# A minibinder against a Proteus fimbrial protein

This site on a fimbrial protein from Proteus posed a problem in two kinds of chemistry. The edges of two target strands offered backbone groups in need of hydrogen-bond partners, while the groove between them was lined with hydrophobic side chains. A binder had to satisfy both at once. All structures and binding effects described here were predicted by computation, and none was measured.

Target sequence: MMSFHFYKYKLLQILMFWIACVLNTNADVLINISATMLAPACSITSTDGYDPIEVNFDIVNVEKLNISPPRKSFSIFISECDLTKSLAIVISPKANGSMMAKGRNILATSVEGLGISFSDITMDKDTSIDVGKKQQIYPEILNNKGKIDIQSELINTKPINELPKGFFNASMSVLITYN

Starting binder sequence: NPPPDDEDEDELDRRRRTRILINAPLYVLPEDDDEDDEEREAILAEARREYEEGAAESLREVLAEQ

Structure prediction before any mutation:
Amino acid sequence: MMSFHFYKYKLLQILMFWIACVLNTNADVLINISATMLAPACSITSTDGYDPIEVNFDIVNVEKLNISPPRKSFSIFISECDLTKSLAIVISPKANGSMMAKGRNILATSVEGLGISFSDITMDKDTSIDVGKKQQIYPEILNNKGKIDIQSELINTKPINELPKGFFNASMSVLITYN
Amino acid sequence: NPPPDDEDEDELDRRRRTRILINAPLYVLPEDDDEDDEEREAILAEARREYEEGAAESLREVLAEQ
């Protein structure tokens, strides 16, 4: 007469089988660590869509540099990236490198002693932009695009009488990235 | 070593950068009065010629970097 004893072991065996089934639910957690989690890179355009952007200071009267330094502004449009995130600008010199003026790093020109300083003037700001430095910007947002307005100003570090006359050039690249 | 993702790198560089070329002629202009109008006009004409030639060369140099 072992019916109840066999049923007792059968129930225990079923219980152990249930516990084993529960313990076989493995944590199938896939940890996906990849660059695809990065926000998309910003796209940069000019008003006319041309690359490079050409900034013409017109004819510069050298004798007026100390009195009324020439200024020219241009706009950069930012798209195809997350405009809700903090954005930064990096100005990288090309042809003539950078130079120091008034304790700031500015863009050098082909004329020794003549450089170009930059400012963010978006929405009536006046915030200097150092060359070669990652610096936060606050674009104006219009129709899912960012717009920044940059002012260029000529700066001489040599006396006007020591500046070579003739044509000058300067070139740089601009990167818009997340801060 | 084959170059990885050359096409992707070019796309990212295009998306992340813009090039800016800044040019002008530097001259001394006489005061704007009637006696010096011809000299002033000659200086302006020369400056415009020099700008056009120099800007075209600078643009060619920048474009050749790509």

The 66-residue starting binder laid a strand, positions 18 to 27, between the target segments I53 to V62 and G166 to V174, and its second helix covered the outer face. Each design was built from the best one so far, the incumbent, and compared with it.

## Y to M at position 51

Replacing Y with M at position 51, on the second helix, was predicted to improve binding. Both side chains packed against target N56 and F167, so the partners alone did not explain the gain. Flexible methionine may have let the helix settle better over the strand, where binder N23 gained a hydrogen bond to target N56. This design became the incumbent.

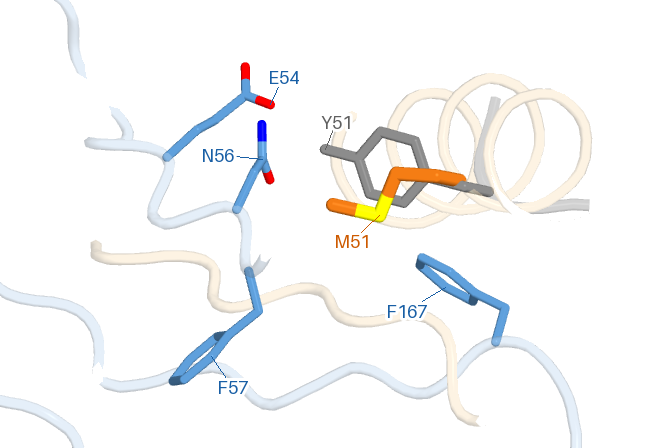
Y to M at position 51 near target N56 and F167, with the old side chain gray, the new one orange and target residues blue. Throughout, dashed lines are the polar contacts of just the one model drawn; the text goes by what most predictions agree on, which may be fewer bonds.

## A to G at position 24

A predicted boost in binding followed from A to G at position 24 in the strand. The alanine methyl had touched target F57 and F168; glycine gave up that packing but kept the backbone hydrogen bond with F168. The methyl may have been crowding these rings, holding the strand slightly out of the groove. G24 was carried forward.

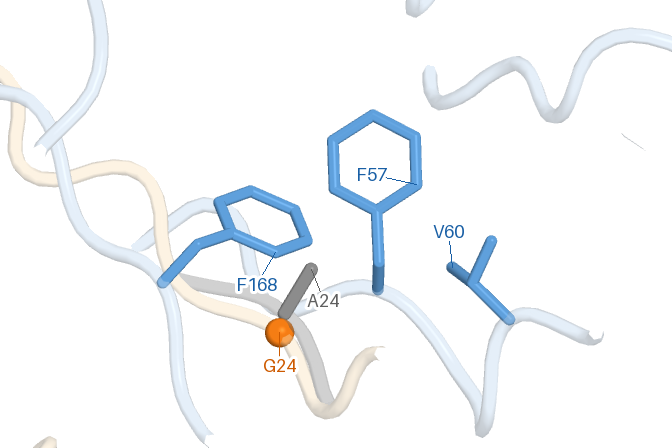
A to G at position 24, beside target F57, V60 and F168.

## L to N at position 26 and S to Y at position 58

Together, L to N at position 26 and S to Y at position 58 were predicted to diminish binding sharply. In the strand, N26 lost leucine's packing on target V60 and hydrogen-bonded to the backbone of target P164. On the helix, Y58 traded a hydrogen bond to target N169 for one to S171 and packed more widely. A polar amide in a hydrophobic spot was a plausible cost, but the effects could not be separated. Neither replacement was kept.

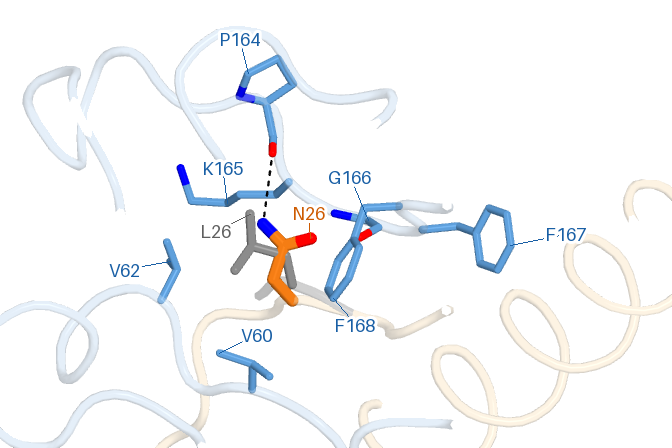
L to N at position 26, near target V60, V62 and P164.

## T to Q at position 18 and P to Y at position 25

The strand replacements T to Q at position 18 and P to Y at position 25 were jointly predicted to improve binding. Q18 kept threonine's packing on target I44 and I53 and added a hydrogen bond to the backbone of target Y50. Y25 supplied the backbone NH that proline lacks, gaining a hydrogen bond with target D58, and packed on target G166 and F167 as well as I59. Either could have contributed, and both entered the incumbent.

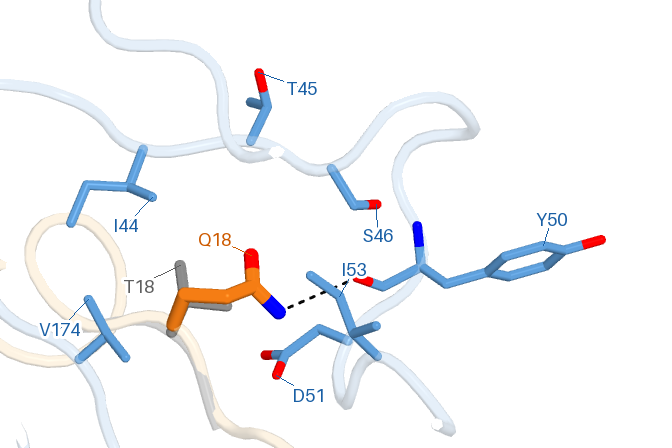
T to Q at position 18, among target I44, Y50, I53 and V174.

## L to Y at position 26 and L to H at position 44

Predicted binding was impaired by L to Y at position 26 combined with L to H at position 44. Y26 stayed on target V60 and F168 but left L114, reaching L65 and L163 instead. On the helix, H44 all but lost leucine's contact with target I59. A poorer fit in the groove, weaker cover of I59, or both could have been responsible. The incumbent stood.

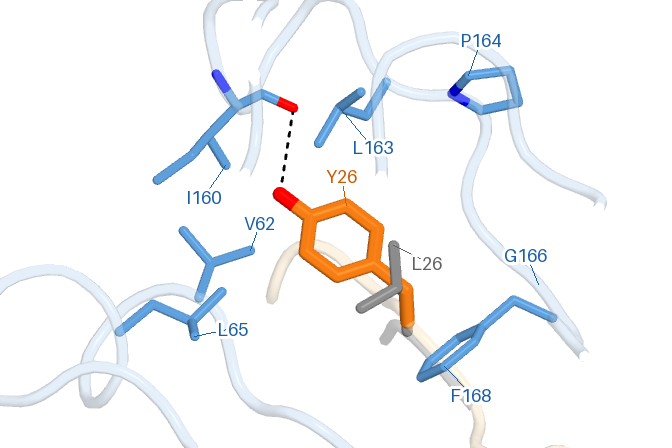
L to Y at position 26, with target V62, L65, L163 and F168.

## I to V at position 20

I to V at position 20 left predicted binding essentially unchanged. The shorter side chain still pointed into the groove against target F74 and M172, exchanging contact with V174 for I53. The pocket apparently accepted either branched hydrophobic residue. I20 was retained.

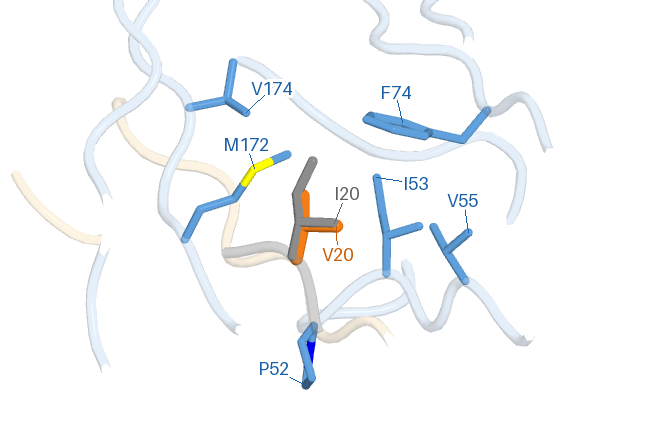
I to V at position 20, amid target I53, F74, M172 and V174.

## A to Y at position 47

With A to Y at position 47 on the helix, binding was predicted to stay about level. Alanine had packed on target I59, whereas the much larger tyrosine only grazed it. The ring found no new partner and was not adopted.

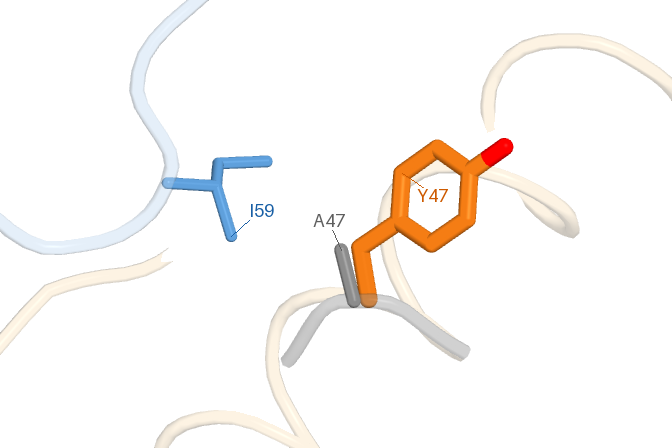
A to Y at position 47, next to target I59.

## A to L at position 55

A to L at position 55 was predicted to diminish binding. Leucine packed against target F167, which alanine had scarcely reached, but farther along the helix binder L44 came off target I59. The added bulk may have levered the helix out of place, and the incumbent kept A55.

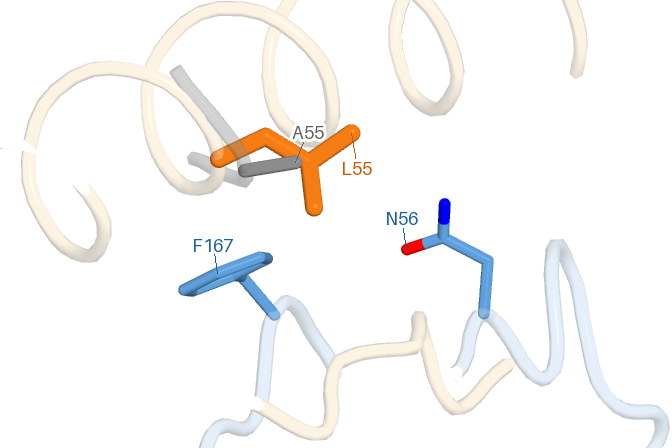
A to L at position 55, near target N56 and F167.

## L to Y at position 21

A large predicted impairment of binding came with L to Y at position 21, on the strand's outer face. Tyrosine kept leucine's contact with target P52 and added N169. However, binder M51, L59 and V62 lost their packing on target F167, E54 and P52, respectively. The ring probably did not fit beneath the helix, and it was discarded.

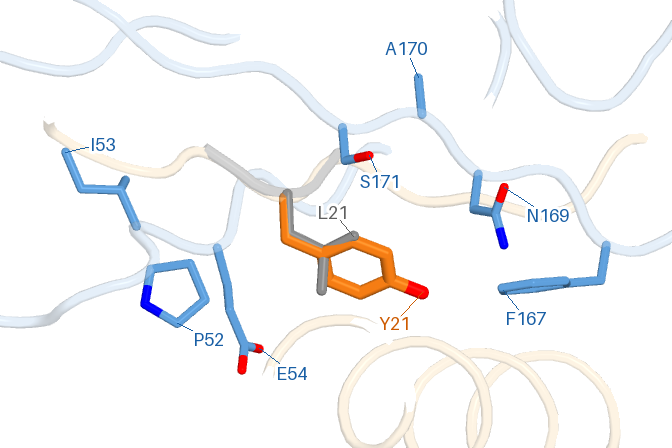
L to Y at position 21, near target P52, E54 and N169.

## L to M at position 21

L to M at position 21 was predicted to impair binding. Methionine preserved the packing on target P52 and reached E54, but binder Y27 lost its packing on target I59, V60 and N61, and binder E31 came near the like-charged target E63. Leucine's compact, branched shape may have seated the strand better, and it stayed.

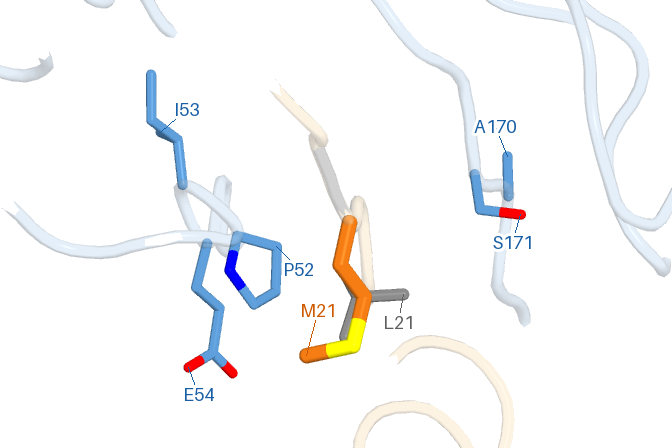
L to M at position 21, beside target P52 and E54.

## L to A at position 21 and M to I at position 51

Pairing L to A at position 21 with M to I at position 51 diminished predicted binding. A21 still touched target P52, though with far less hydrophobic surface. I51 kept methionine's contact with target D58 but lost N56 and F167. Either might have loosened the packing between helix, strand and target, and both were dropped.

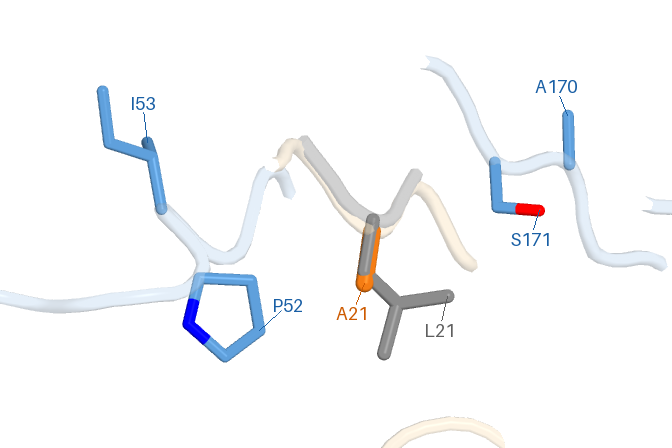
L to A at position 21, with target P52, I53, A170 and S171.

## G to A at position 24

G to A at position 24, which restored the starting residue, was predicted to impair binding. The methyl again touched target F57 and F168, while binder M51 lost contact with target D58. This agreed with the earlier comparison and supported the inference that the groove was tight here. G24 remained.

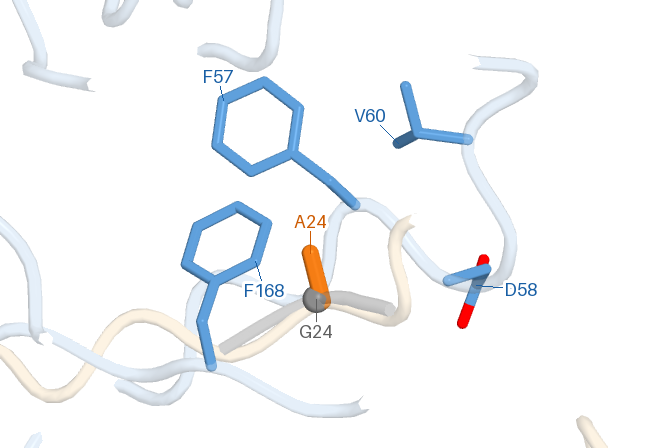
G to A at position 24, facing target F57 and F168.

## I to E at position 20 and R to Y at position 48

Binding was predicted to diminish greatly with I to E at position 20 plus R to Y at position 48. E20 occupied isoleucine's place against target F74 and M172, while Y48 on the helix packed on target I59 as arginine had. Burying a carboxylate among hydrophobic groups was the likelier cause, although neither replacement was tested alone. The pair was rejected.

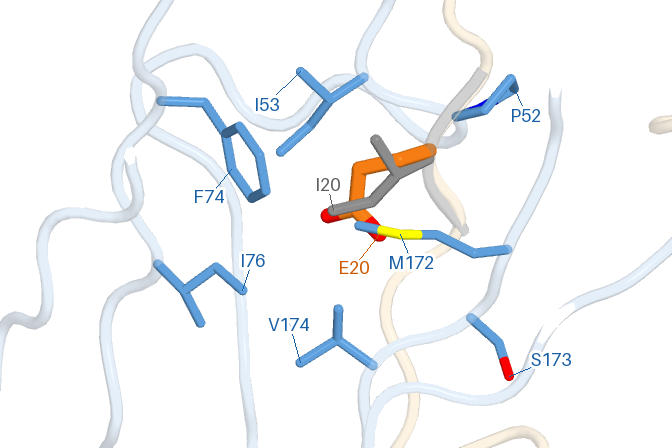
I to E at position 20, among target I53, F74, M172 and V174.

## Q to Y at position 18

Q to Y at position 18 made little difference to predicted binding. Tyrosine kept glutamine's contacts, spread over target T45, S46 and D51, and added a hydrogen bond to the backbone of S46. This end of the groove seemed roomy, but the wider contact brought no advantage, so Q18 stayed.

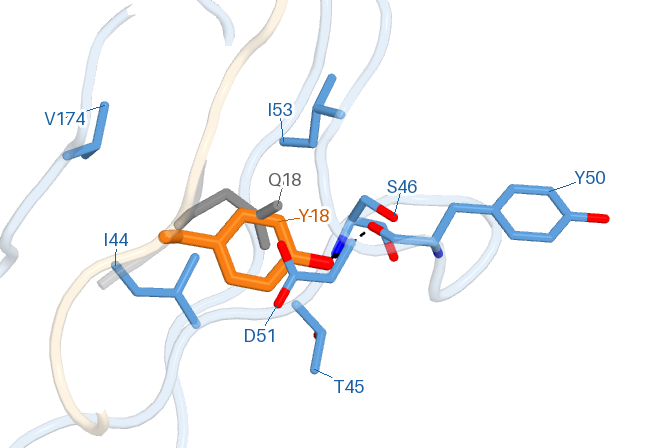
Q to Y at position 18, alongside target I44, S46, Y50 and D51.

## N to Y at position 23 and R to Y at position 48

Predicted binding held roughly steady after N to Y at position 23 and R to Y at position 48. Y23 exchanged asparagine's hydrogen bond to target N56 for one to E54, and Y48 added one to target D58. Meanwhile binder Y27 and L44 lost packing on the target, so gains and losses may have cancelled. The incumbent was unchanged.

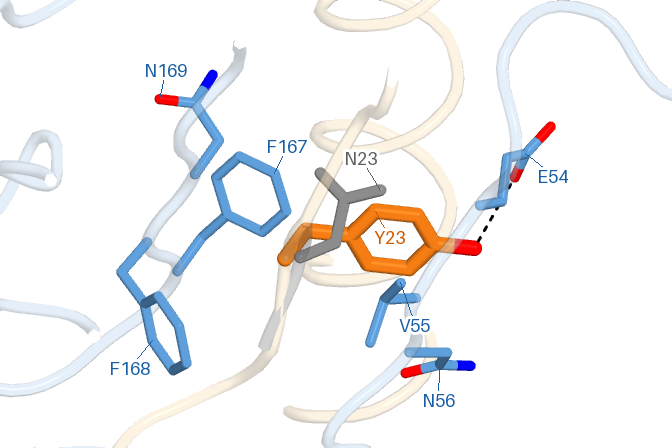
N to Y at position 23, near target E54, N56, F167 and N169.

## Y to K at position 25

Y to K at position 25 was predicted to impair binding severely. Tyrosine had packed on target I59, G166 and F167, but the lysine design could not be placed reliably, leaving its contacts unknown. Lysine also has a backbone NH, which suggested that the tyrosine side chain itself mattered. Y25 was kept.

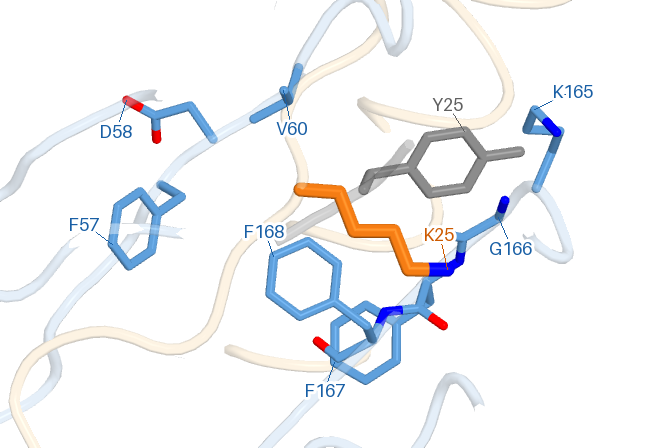
Y to K at position 25, with the variant laid onto the incumbent's pose near target D58, G166 and F167.

## Q to I at position 18

Q to I at position 18 had no appreciable effect on predicted binding. Isoleucine gave up the hydrogen bond to target Y50 but gained packing that included target T45 and I76. Hydrophobic contact apparently could stand in for the polar one, and the incumbent kept Q18.

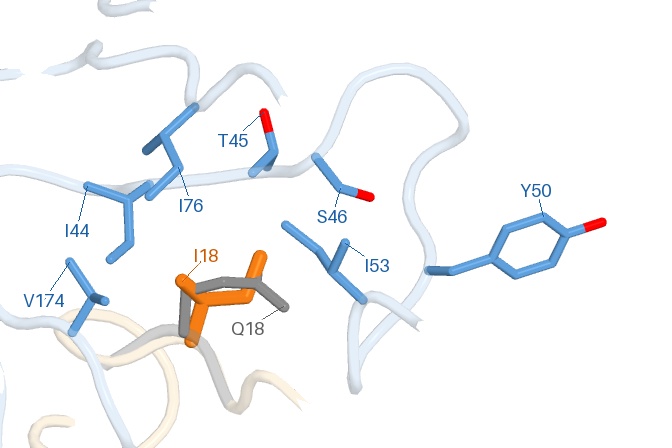
Q to I at position 18, near target I44, Y50, I53 and I76.

## The resulting binder

The best design overall carried T to Q at position 18, A to G at position 24, P to Y at position 25 and Y to M at position 51. It was predicted to bind far better than the start, with a confidently modelled interface.

Final binder sequence: NPPPDDEDEDELDRRRRQRILINGYLYVLPEDDDEDDEEREAILAEARREMEEGAAESLREVLAEQ

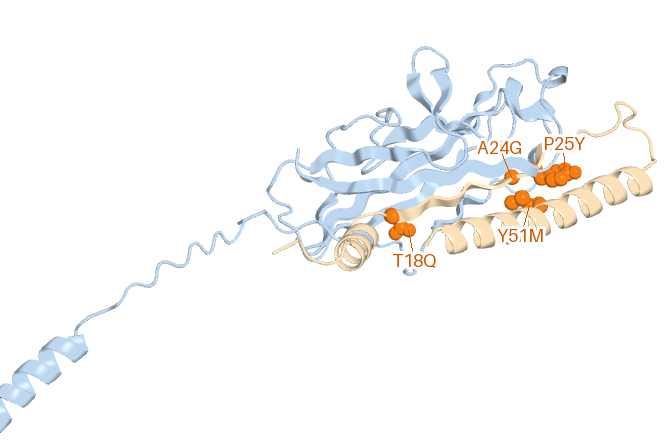
The whole final complex, with the target pale blue, the binder pale orange and side chains that differ from the start as orange spheres.

## What this target wanted from a binder

The predictions favored a strand from binder positions 18 to 27, hydrogen-bonded through its backbone to both edges of the groove. Facing inward, they favored I or V at position 20 against target F74 and M172, and glycine at position 24 beside target F57 and F168. Binder I22, never varied, packed on target V55, F57, I116 and F118. L26 covered target V60, L114 and F168, and its alternatives fared worse, though only in paired replacements. Position 18 accepted Q, Y or I about equally.

On the outer face, the predictions favored leucine at position 21 over target P52, tyrosine at position 25 against target I59 and F167, and methionine at position 51 over target N56 and F167. They argued against a ring at position 21, lysine at position 25, added bulk at positions 24 and 55, and probably a buried charge at position 20. Overall, side chains sized to their space fared better than those that simply touched more of the target.